Researcher: The target is the bacterial UPF0225 protein Deipe_3086: MRARRLNGYHKMMPTPDDYPAFKPCRCGSSRSYQACCQPYLQGRLPAPTAEALMRSRYTAYTLKLEGYLLATWHPGTRPERLDLQHDETRWQGLTVKNAEAGRESDARGRVEFVARYVNRGERSTVHEKSNFAKEDGRWFYVDGVMLS

The starting design is a 94-residue minibinder: NDKEIKKLFKKYKPPFLALMKKLLKLLEKGFFQKKLKEAKEEKGEEDDEVASIQDIISFLNFAKENPKSDENDELIFKGFIILMSEIRERAARQ

This is the structural model for those sequences.
Amino acid sequence: MRARRLNGYHKMMPTPDDYPAFKPCRCGSSRSYQACCQPYLQGRLPAPTAEALMRSRYTAYTLKLEGYLLATWHPGTRPERLDLQHDETRWQGLTVKNAEAGRESDARGRVEFVARYVNRGERSTVHEKSNFAKEDGRWFYVDGVMLS
Amino acid sequence: NDKEIKKLFKKYKPPFLALMKKLLKLLEKGFFQKKLKEAKEEKGEEDDEVASIQDIISFLNFAKENPKSDENDELIFKGFIILMSEIRERAARQ
Repeated sequence: MRARRLNGYHKMMPTPDDYPAFKPCRCGSSRSYQACCQPYLQGRLPAPTAEALMRSRYTAYTLKLEGYLLATWHPGTRPERLDLQHDETRWQGLTVKNAEAGRESDARGRVEFVARYVNRGERSTVHEKSNFAKEDGRWFYVDGVMLS
Repeated sequence: NDKEIKKLFKKYKPPFLALMKKLLKLLEKGFFQKKLKEAKEEKGEEDDEVASIQDIISFLNFAKENPKSDENDELIFKGFIILMSEIRERAARQ
């Protein structure tokens, strides 16, 4: 006799559809979520450029979409896990400063950005220059250098 | 759920599309943008009325960006239901 699956509880995980499609994308692009990051977070389309991937990963952080972050992390630098459930960071906005290469036809790209946040009532920023690589037609986040 | 939304869309499609046409004309004439400015000046940028008007403008711009089709009209209807629910929730907090 096989053991029943315990009570059939469904884990309450965030989904890409928790944020309304019509609202402005959280990445700050001024486009609707549906027209900007949502298709990438849903897995419908791969991000076509390094900047698009970087924006979608920021949006994923705001929505606590761990699976997307790990799946788009380069295997050679990917952490074993993220613990976003216990991350108290409240992201306040993103400004993309510069993009070097990272176009659809490129194999590498670099994106400089500033992300603003509040943690335990204190405002701060992440200013990073992030490196991206395209492998087998898909962009991955590799690593970054903090600039401040 | 999506099944209930599809059922409601079939039932209310003609009056909904007529309403959307009127709302998009008001957006083009700047009606909602004027109301947003007035609400910000009177009540402050963090007030629930300001948030509701901002969401209305975002929704109408979303509707304008999508080509007309049954699939897109249903998507817009779903957005409308969400928008109305959020506006109603804000009003209940007052």

Where does it sit on the target?

Modeller: Every structure and binding outcome here is a computational prediction, not an assay result. The site is mostly loop, spanning target Asp17 to Pro24 and Ser32, with Gln34 and Ala35 in a helix. Binder helix 3 places Phe59 against target Phe22, and Phe62 against Ala21, Phe22 and Gln34. From helix 4, Ile82 meets target Pro20 and Leu83 meets Phe22. Binder Asp55 and Glu86 form salt bridges with target Lys23, while binder Arg90 brings a like charge near it.

Researcher: In which direction does S58A shift affinity?

Modeller: Downward; predicted affinity drops. Binder Ser58, in helix 3, only grazes target Phe22 and Pro24, yet with alanine the binder has no reliable placement. The hydroxyl may matter, but these light contacts don't explain why. Ser58 stays.

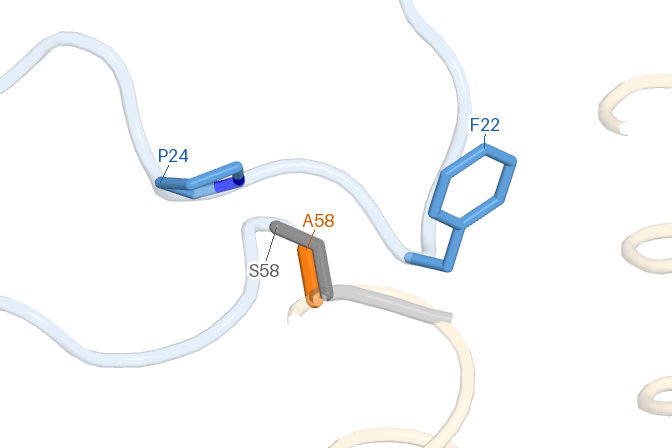
S58A beside target Phe22 and Pro24, with the old side chain gray, the new one orange and target residues blue. In every panel, a dashed line is a polar contact in that particular model; the description keeps to bonds found in a majority of the models.

Researcher: Would I82W help or hurt the binder's grip?

Modeller: It should help. Binder Ile82 rests against target Pro20 alone, whereas tryptophan reaches Pro20, Phe22 and Lys23. Binder Ser58 also settles against target Phe22, and Phe62 adds target Ser32, although the salt bridge from Glu86 to Lys23 goes. The broad indole ring probably covers enough extra loop to outweigh that loss. This design becomes the parent sequence, the basis for further mutations.

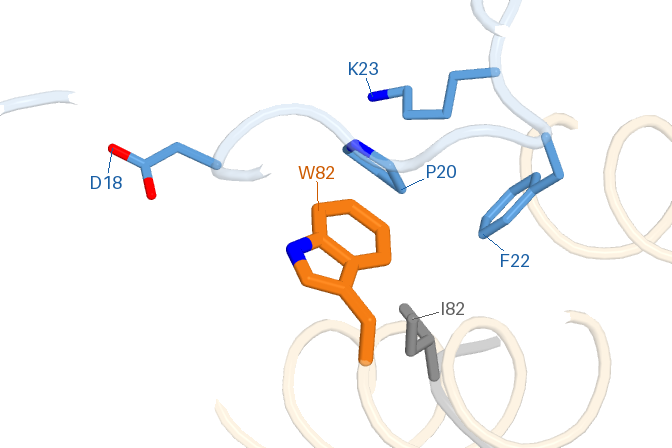
I82W with target Asp18, Pro20, Phe22 and Lys23.

Researcher: Does E74K/G79Q retain, exceed or fall short of the parent sequence's binding?

Modeller: It is predicted to fall far short. In binder helix 4, Glu74 has no lasting target contact and Gly79 just brushes target Phe22. One mutation reverses a charge and the other adds a side chain near the loop. No convincing complex emerges, and this pair cannot tell us which is responsible.

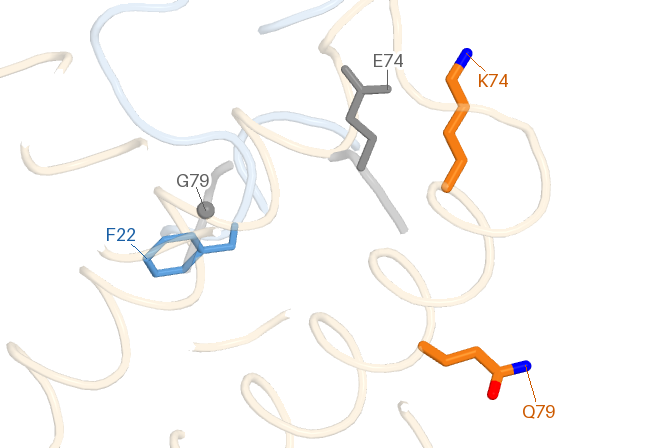
E74K/G79Q laid onto the parent sequence's pose, with target Phe22.

Researcher: After N66E/K78T, does the binder bind more or less avidly?

Modeller: Far less avidly, by prediction. Neither Asn66, in a binder loop, nor Lys78, in helix 4, holds the target steadily in the parent sequence, so the contacts don't explain why the binder's placement becomes uncertain. Both mutations make the binder more negative, but their effects cannot be separated.

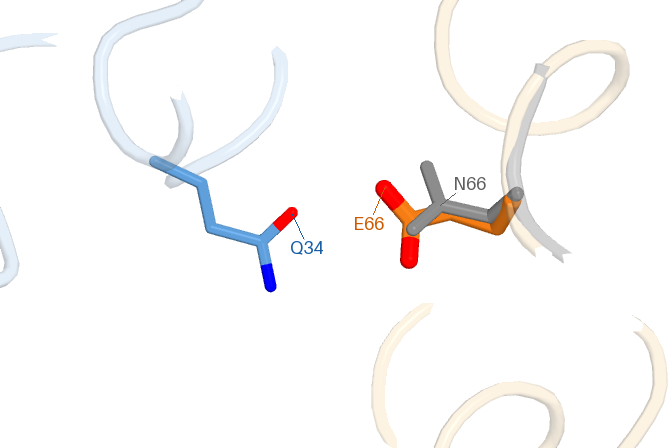
N66E laid onto the parent sequence's pose, with target Gln34.

Researcher: Which way does F59I move affinity?

Modeller: Sharply downward, in the prediction. Binder Phe59 lies against target Phe22, and isoleucine leaves no dependable binding arrangement. Isoleucine is hydrophobic too, so the position probably needs the reach or flat face of an aromatic ring.

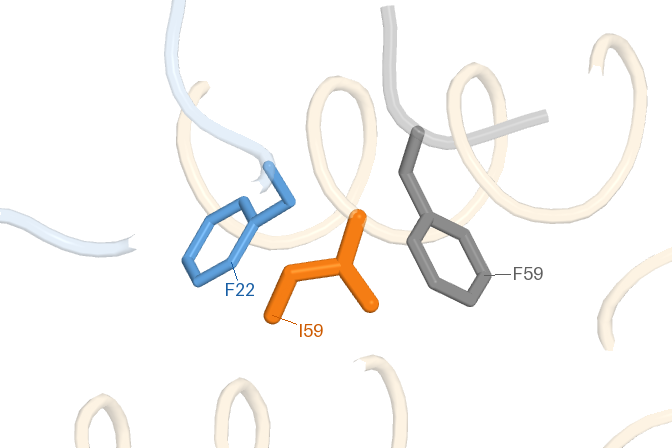
F59I with target Phe22.

Researcher: Would G79M help or hurt the grip?

Modeller: It is expected to weaken binding greatly. Binder Gly79 lies just within reach of target Phe22, and with methionine the complex is poorly defined. A long nonpolar side chain may be hard to accommodate against this stretch of loop.

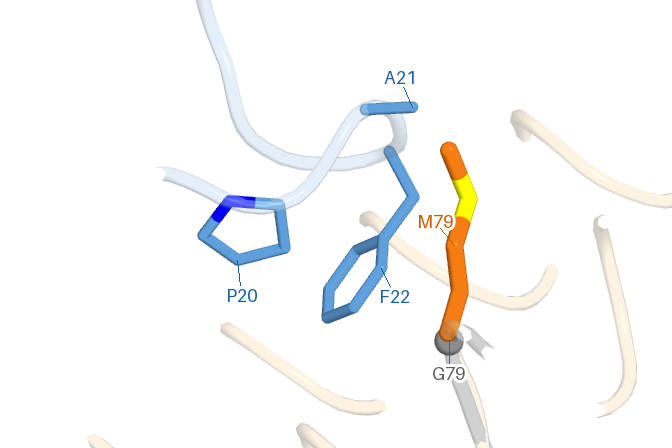
G79M laid onto the parent sequence's pose, with target Pro20, Ala21 and Phe22.

Researcher: Does F59N match, exceed or fall short of the parent sequence?

Modeller: Its computed binding falls far short. Small, polar asparagine replaces the binder ring that meets target Phe22, and no clear binding mode remains. An amide presumably cannot supply the nonpolar surface that suits the target's ring.

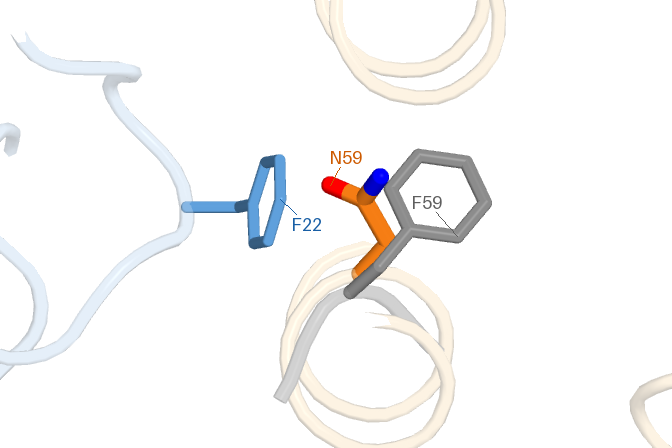
F59N laid onto the parent sequence's pose, with target Phe22.

Researcher: With F62M, is binding more or less avid?

Modeller: Much less avid, as modelled. Binder Phe62 spans target Ala21, Phe22, Ser32 and Gln34, joining both stretches of the site. With methionine the binder finds no settled position, suggesting that a flexible chain is a poor substitute for a broad, rigid ring.

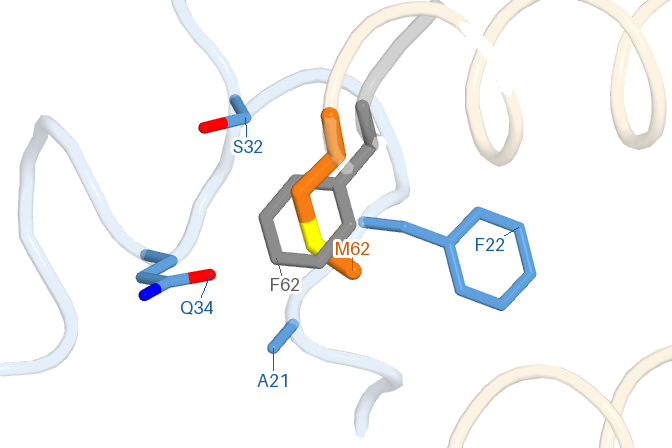
F62M with target Ala21, Phe22, Ser32 and Gln34.

Researcher: In which direction does W82F shift affinity?

Modeller: Downward; predicted affinity drops steeply. Phenylalanine at binder position 82 keeps tryptophan's contacts with target Pro20 and Phe22 but loses Lys23. Aromatic character alone seems insufficient, and the larger surface of the indole is probably what counts.

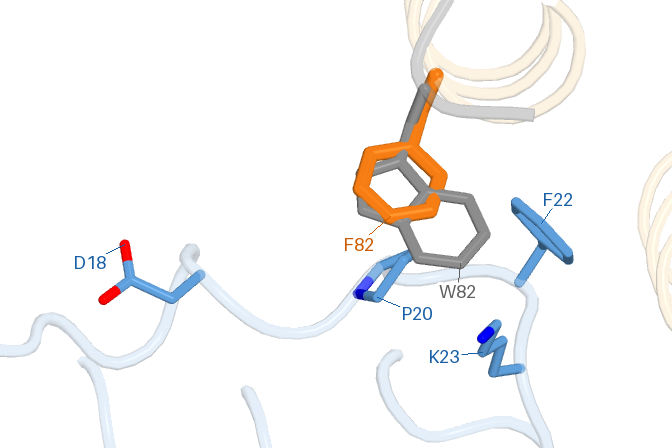
W82F with target Asp18, Pro20, Phe22 and Lys23.

Researcher: Would F59M/L75H tighten or loosen the grip?

Modeller: It is predicted to loosen it greatly. The binder loses the Phe59 ring against target Phe22, while Leu75, which skims target Ala21 and Gln34 from helix 4, becomes more polar. The resulting placement is unreliable. Losing Phe59 could be enough, given the single mutations there, but L75H may contribute.

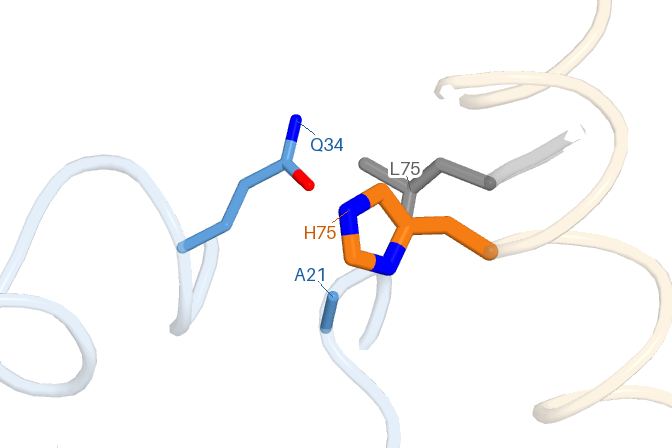
L75H with target Ala21 and Gln34.

Researcher: Does F59I/L83M retain, exceed or fall short of the parent sequence's binding?

Modeller: It falls far short in the prediction. Binder Phe59 and Leu83 both press against target Phe22, and changing them leaves no well-defined complex. F59I is already very damaging alone, so we learn only that L83M does not rescue it.

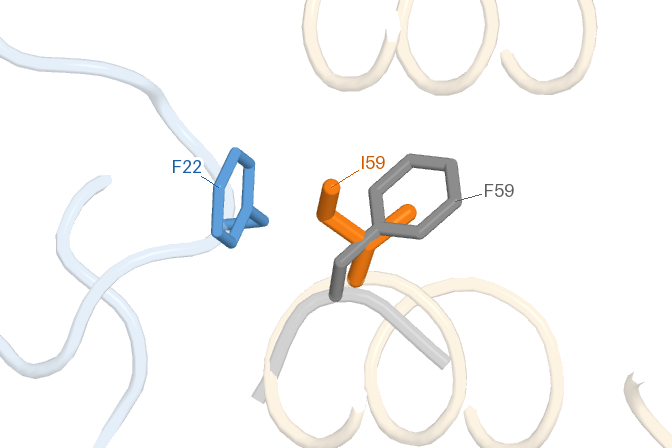
F59I laid onto the parent sequence's pose, with target Phe22.

Researcher: After D55V/F62H, does the binder hold on more or less avidly?

Modeller: Far less avidly, as computed. Valine cannot make binder Asp55's salt bridge to target Lys23, and histidine puts a smaller, more polar ring where Phe62 covers target Ala21, Phe22, Ser32 and Gln34. Either change could account for the lack of a credible bound structure.

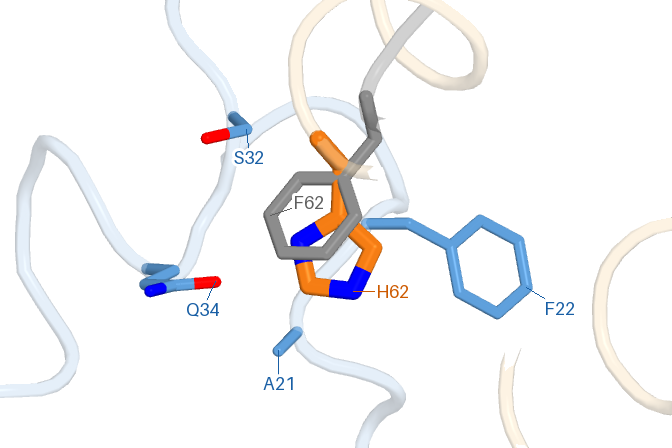
F62H with target Ala21, Phe22, Ser32 and Gln34.

Researcher: Which way does G79I move affinity?

Modeller: Downward; the expected drop is large. Binder Gly79's glancing contact with target Phe22 gives way to an uncertain complex. Like methionine, isoleucine adds bulk with no good hydrogen-bonding group, which may suit the nearby loop backbone poorly.

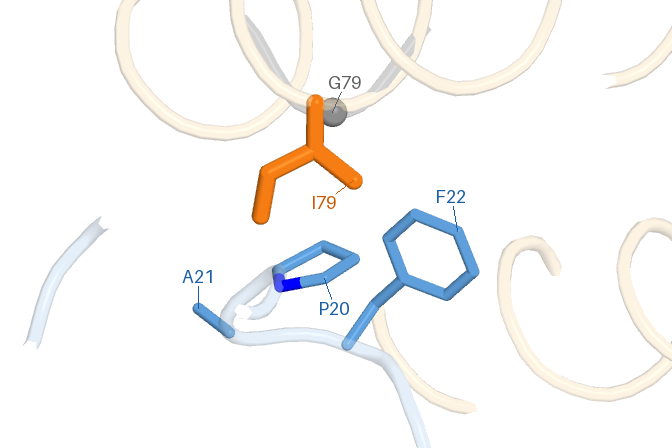
G79I laid onto the parent sequence's pose, with target Pro20, Ala21 and Phe22.

Researcher: Would G79Q/E86L help or hurt the grip?

Modeller: It is predicted to help. Where glycine hardly reaches target Phe22, binder Gln79 lies against Ala21 and Phe22 and hydrogen-bonds to the backbone of both. Loops often leave backbone groups free for such an amide. Binder Glu86 has no steady partner in the parent sequence, and Leu86 only brushes Phe22. Binder Trp82 keeps target Pro20 but trades Phe22 and Lys23 for Asp18 and Tyr19, while Phe62 lets go of target Ser32.

The hydrogen bonds are a plausible reason for the gain, but G79Q fares badly alongside E74K, and neither of the present mutations appears alone. The credit belongs to the pair, and both join I82W in the parent sequence.

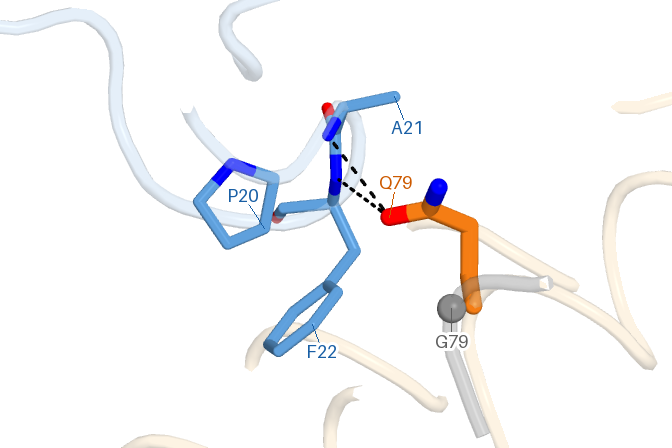
G79Q with target Pro20, Ala21 and Phe22.

Researcher: Does D55F/W82F match, exceed or fall short of this parent sequence?

Modeller: Its modelled binding falls far short. Binder Asp55 rests against target Phe22 and pairs with Lys23, whereas Phe55 only grazes them. Phe82 still meets target Asp18, Tyr19 and Pro20, with a smaller ring. Binder Gln79 loses its hydrogen bond to the Phe22 backbone, and any relief from Arg90 no longer being near Lys23 appears insufficient. Both mutations may contribute.

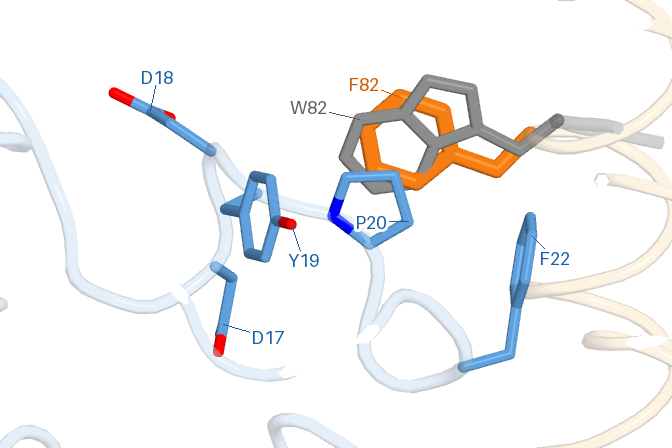
W82F with target Asp17, Asp18, Tyr19, Pro20 and Phe22.

Researcher: After W82V, is binding more or less avid?

Modeller: Less avid, by prediction. Valine keeps target Pro20 but does not reach Asp18 or Tyr19, and binder Phe62 loses target Ala21. A short side chain apparently covers too little of the loop, so Trp82 stays.

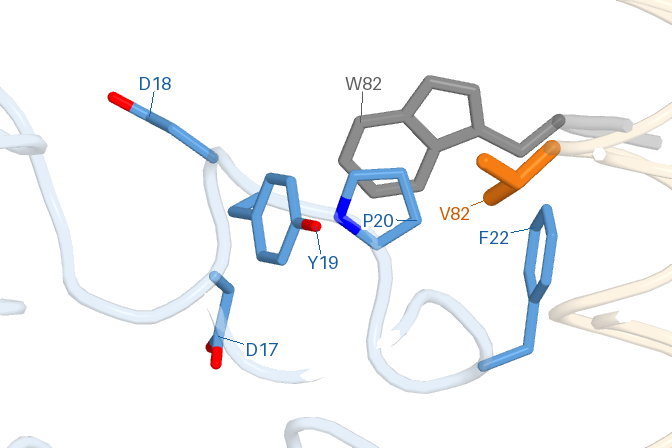
W82V with target Asp17, Asp18, Tyr19, Pro20 and Phe22.

Researcher: In which direction does F62H alone shift affinity?

Modeller: Downward; computed affinity drops a long way. Binder Phe62 covers target Ala21, Phe22 and Gln34, and histidine leaves no trustworthy placement even with Asp55 intact. That patch probably prefers a larger, nonpolar ring.

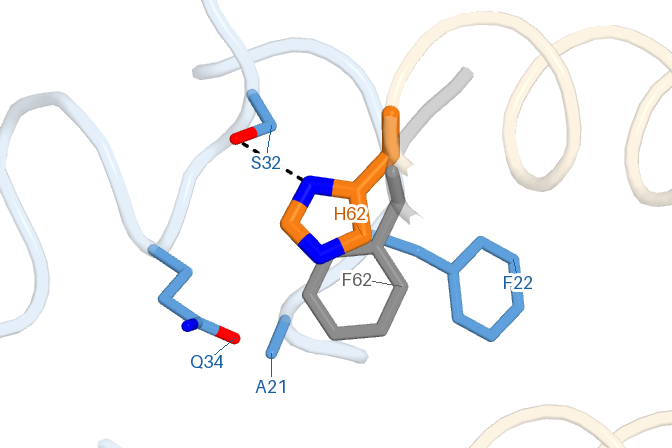
F62H with target Ala21, Phe22, Ser32 and Gln34.

Researcher: Which design ranks highest overall?

Modeller: The one carrying G79Q/I82W/E86L: NDKEIKKLFKKYKPPFLALMKKLLKLLEKGFFQKKLKEAKEEKGEEDDEVASIQDIISFLNFAKENPKSDENDELIFKQFIWLMSLIRERAARQ

Its predicted binding is far better than the starting design's, and its interface is modelled with confidence. Alongside the contacts around target Phe22, binder Glu65 hydrogen-bonds to target Ser32, and binder Asn66 to target Gln34.

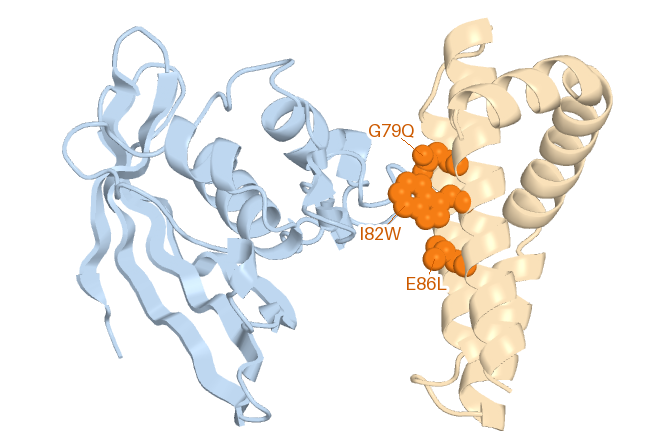
The whole final complex, with the target pale blue, the binder pale orange and the side chains that differ from the start as orange spheres.

Researcher: What does this target want from a binder?

Modeller: The predictions favor surrounding target Phe22, with phenylalanines at binder positions 59 and 62 supported by Ser58 and Leu83. They favor tryptophan at 82 to cover the loop around target Pro20, and glutamine at 79, paired with leucine at 86, to hydrogen-bond to the loop backbone. The best design also keeps Asp55 opposite target Lys23, though no single mutation isolates its value or that of Leu83.

They disfavor aliphatic or polar replacements at 59 and 62, smaller side chains at 82 and alanine at 58, as well as methionine or isoleucine at 79, at least with Glu86 present. Hydrophobicity alone seems insufficient for this loop, which is best matched by broad rings against its side chains and an amide against its backbone.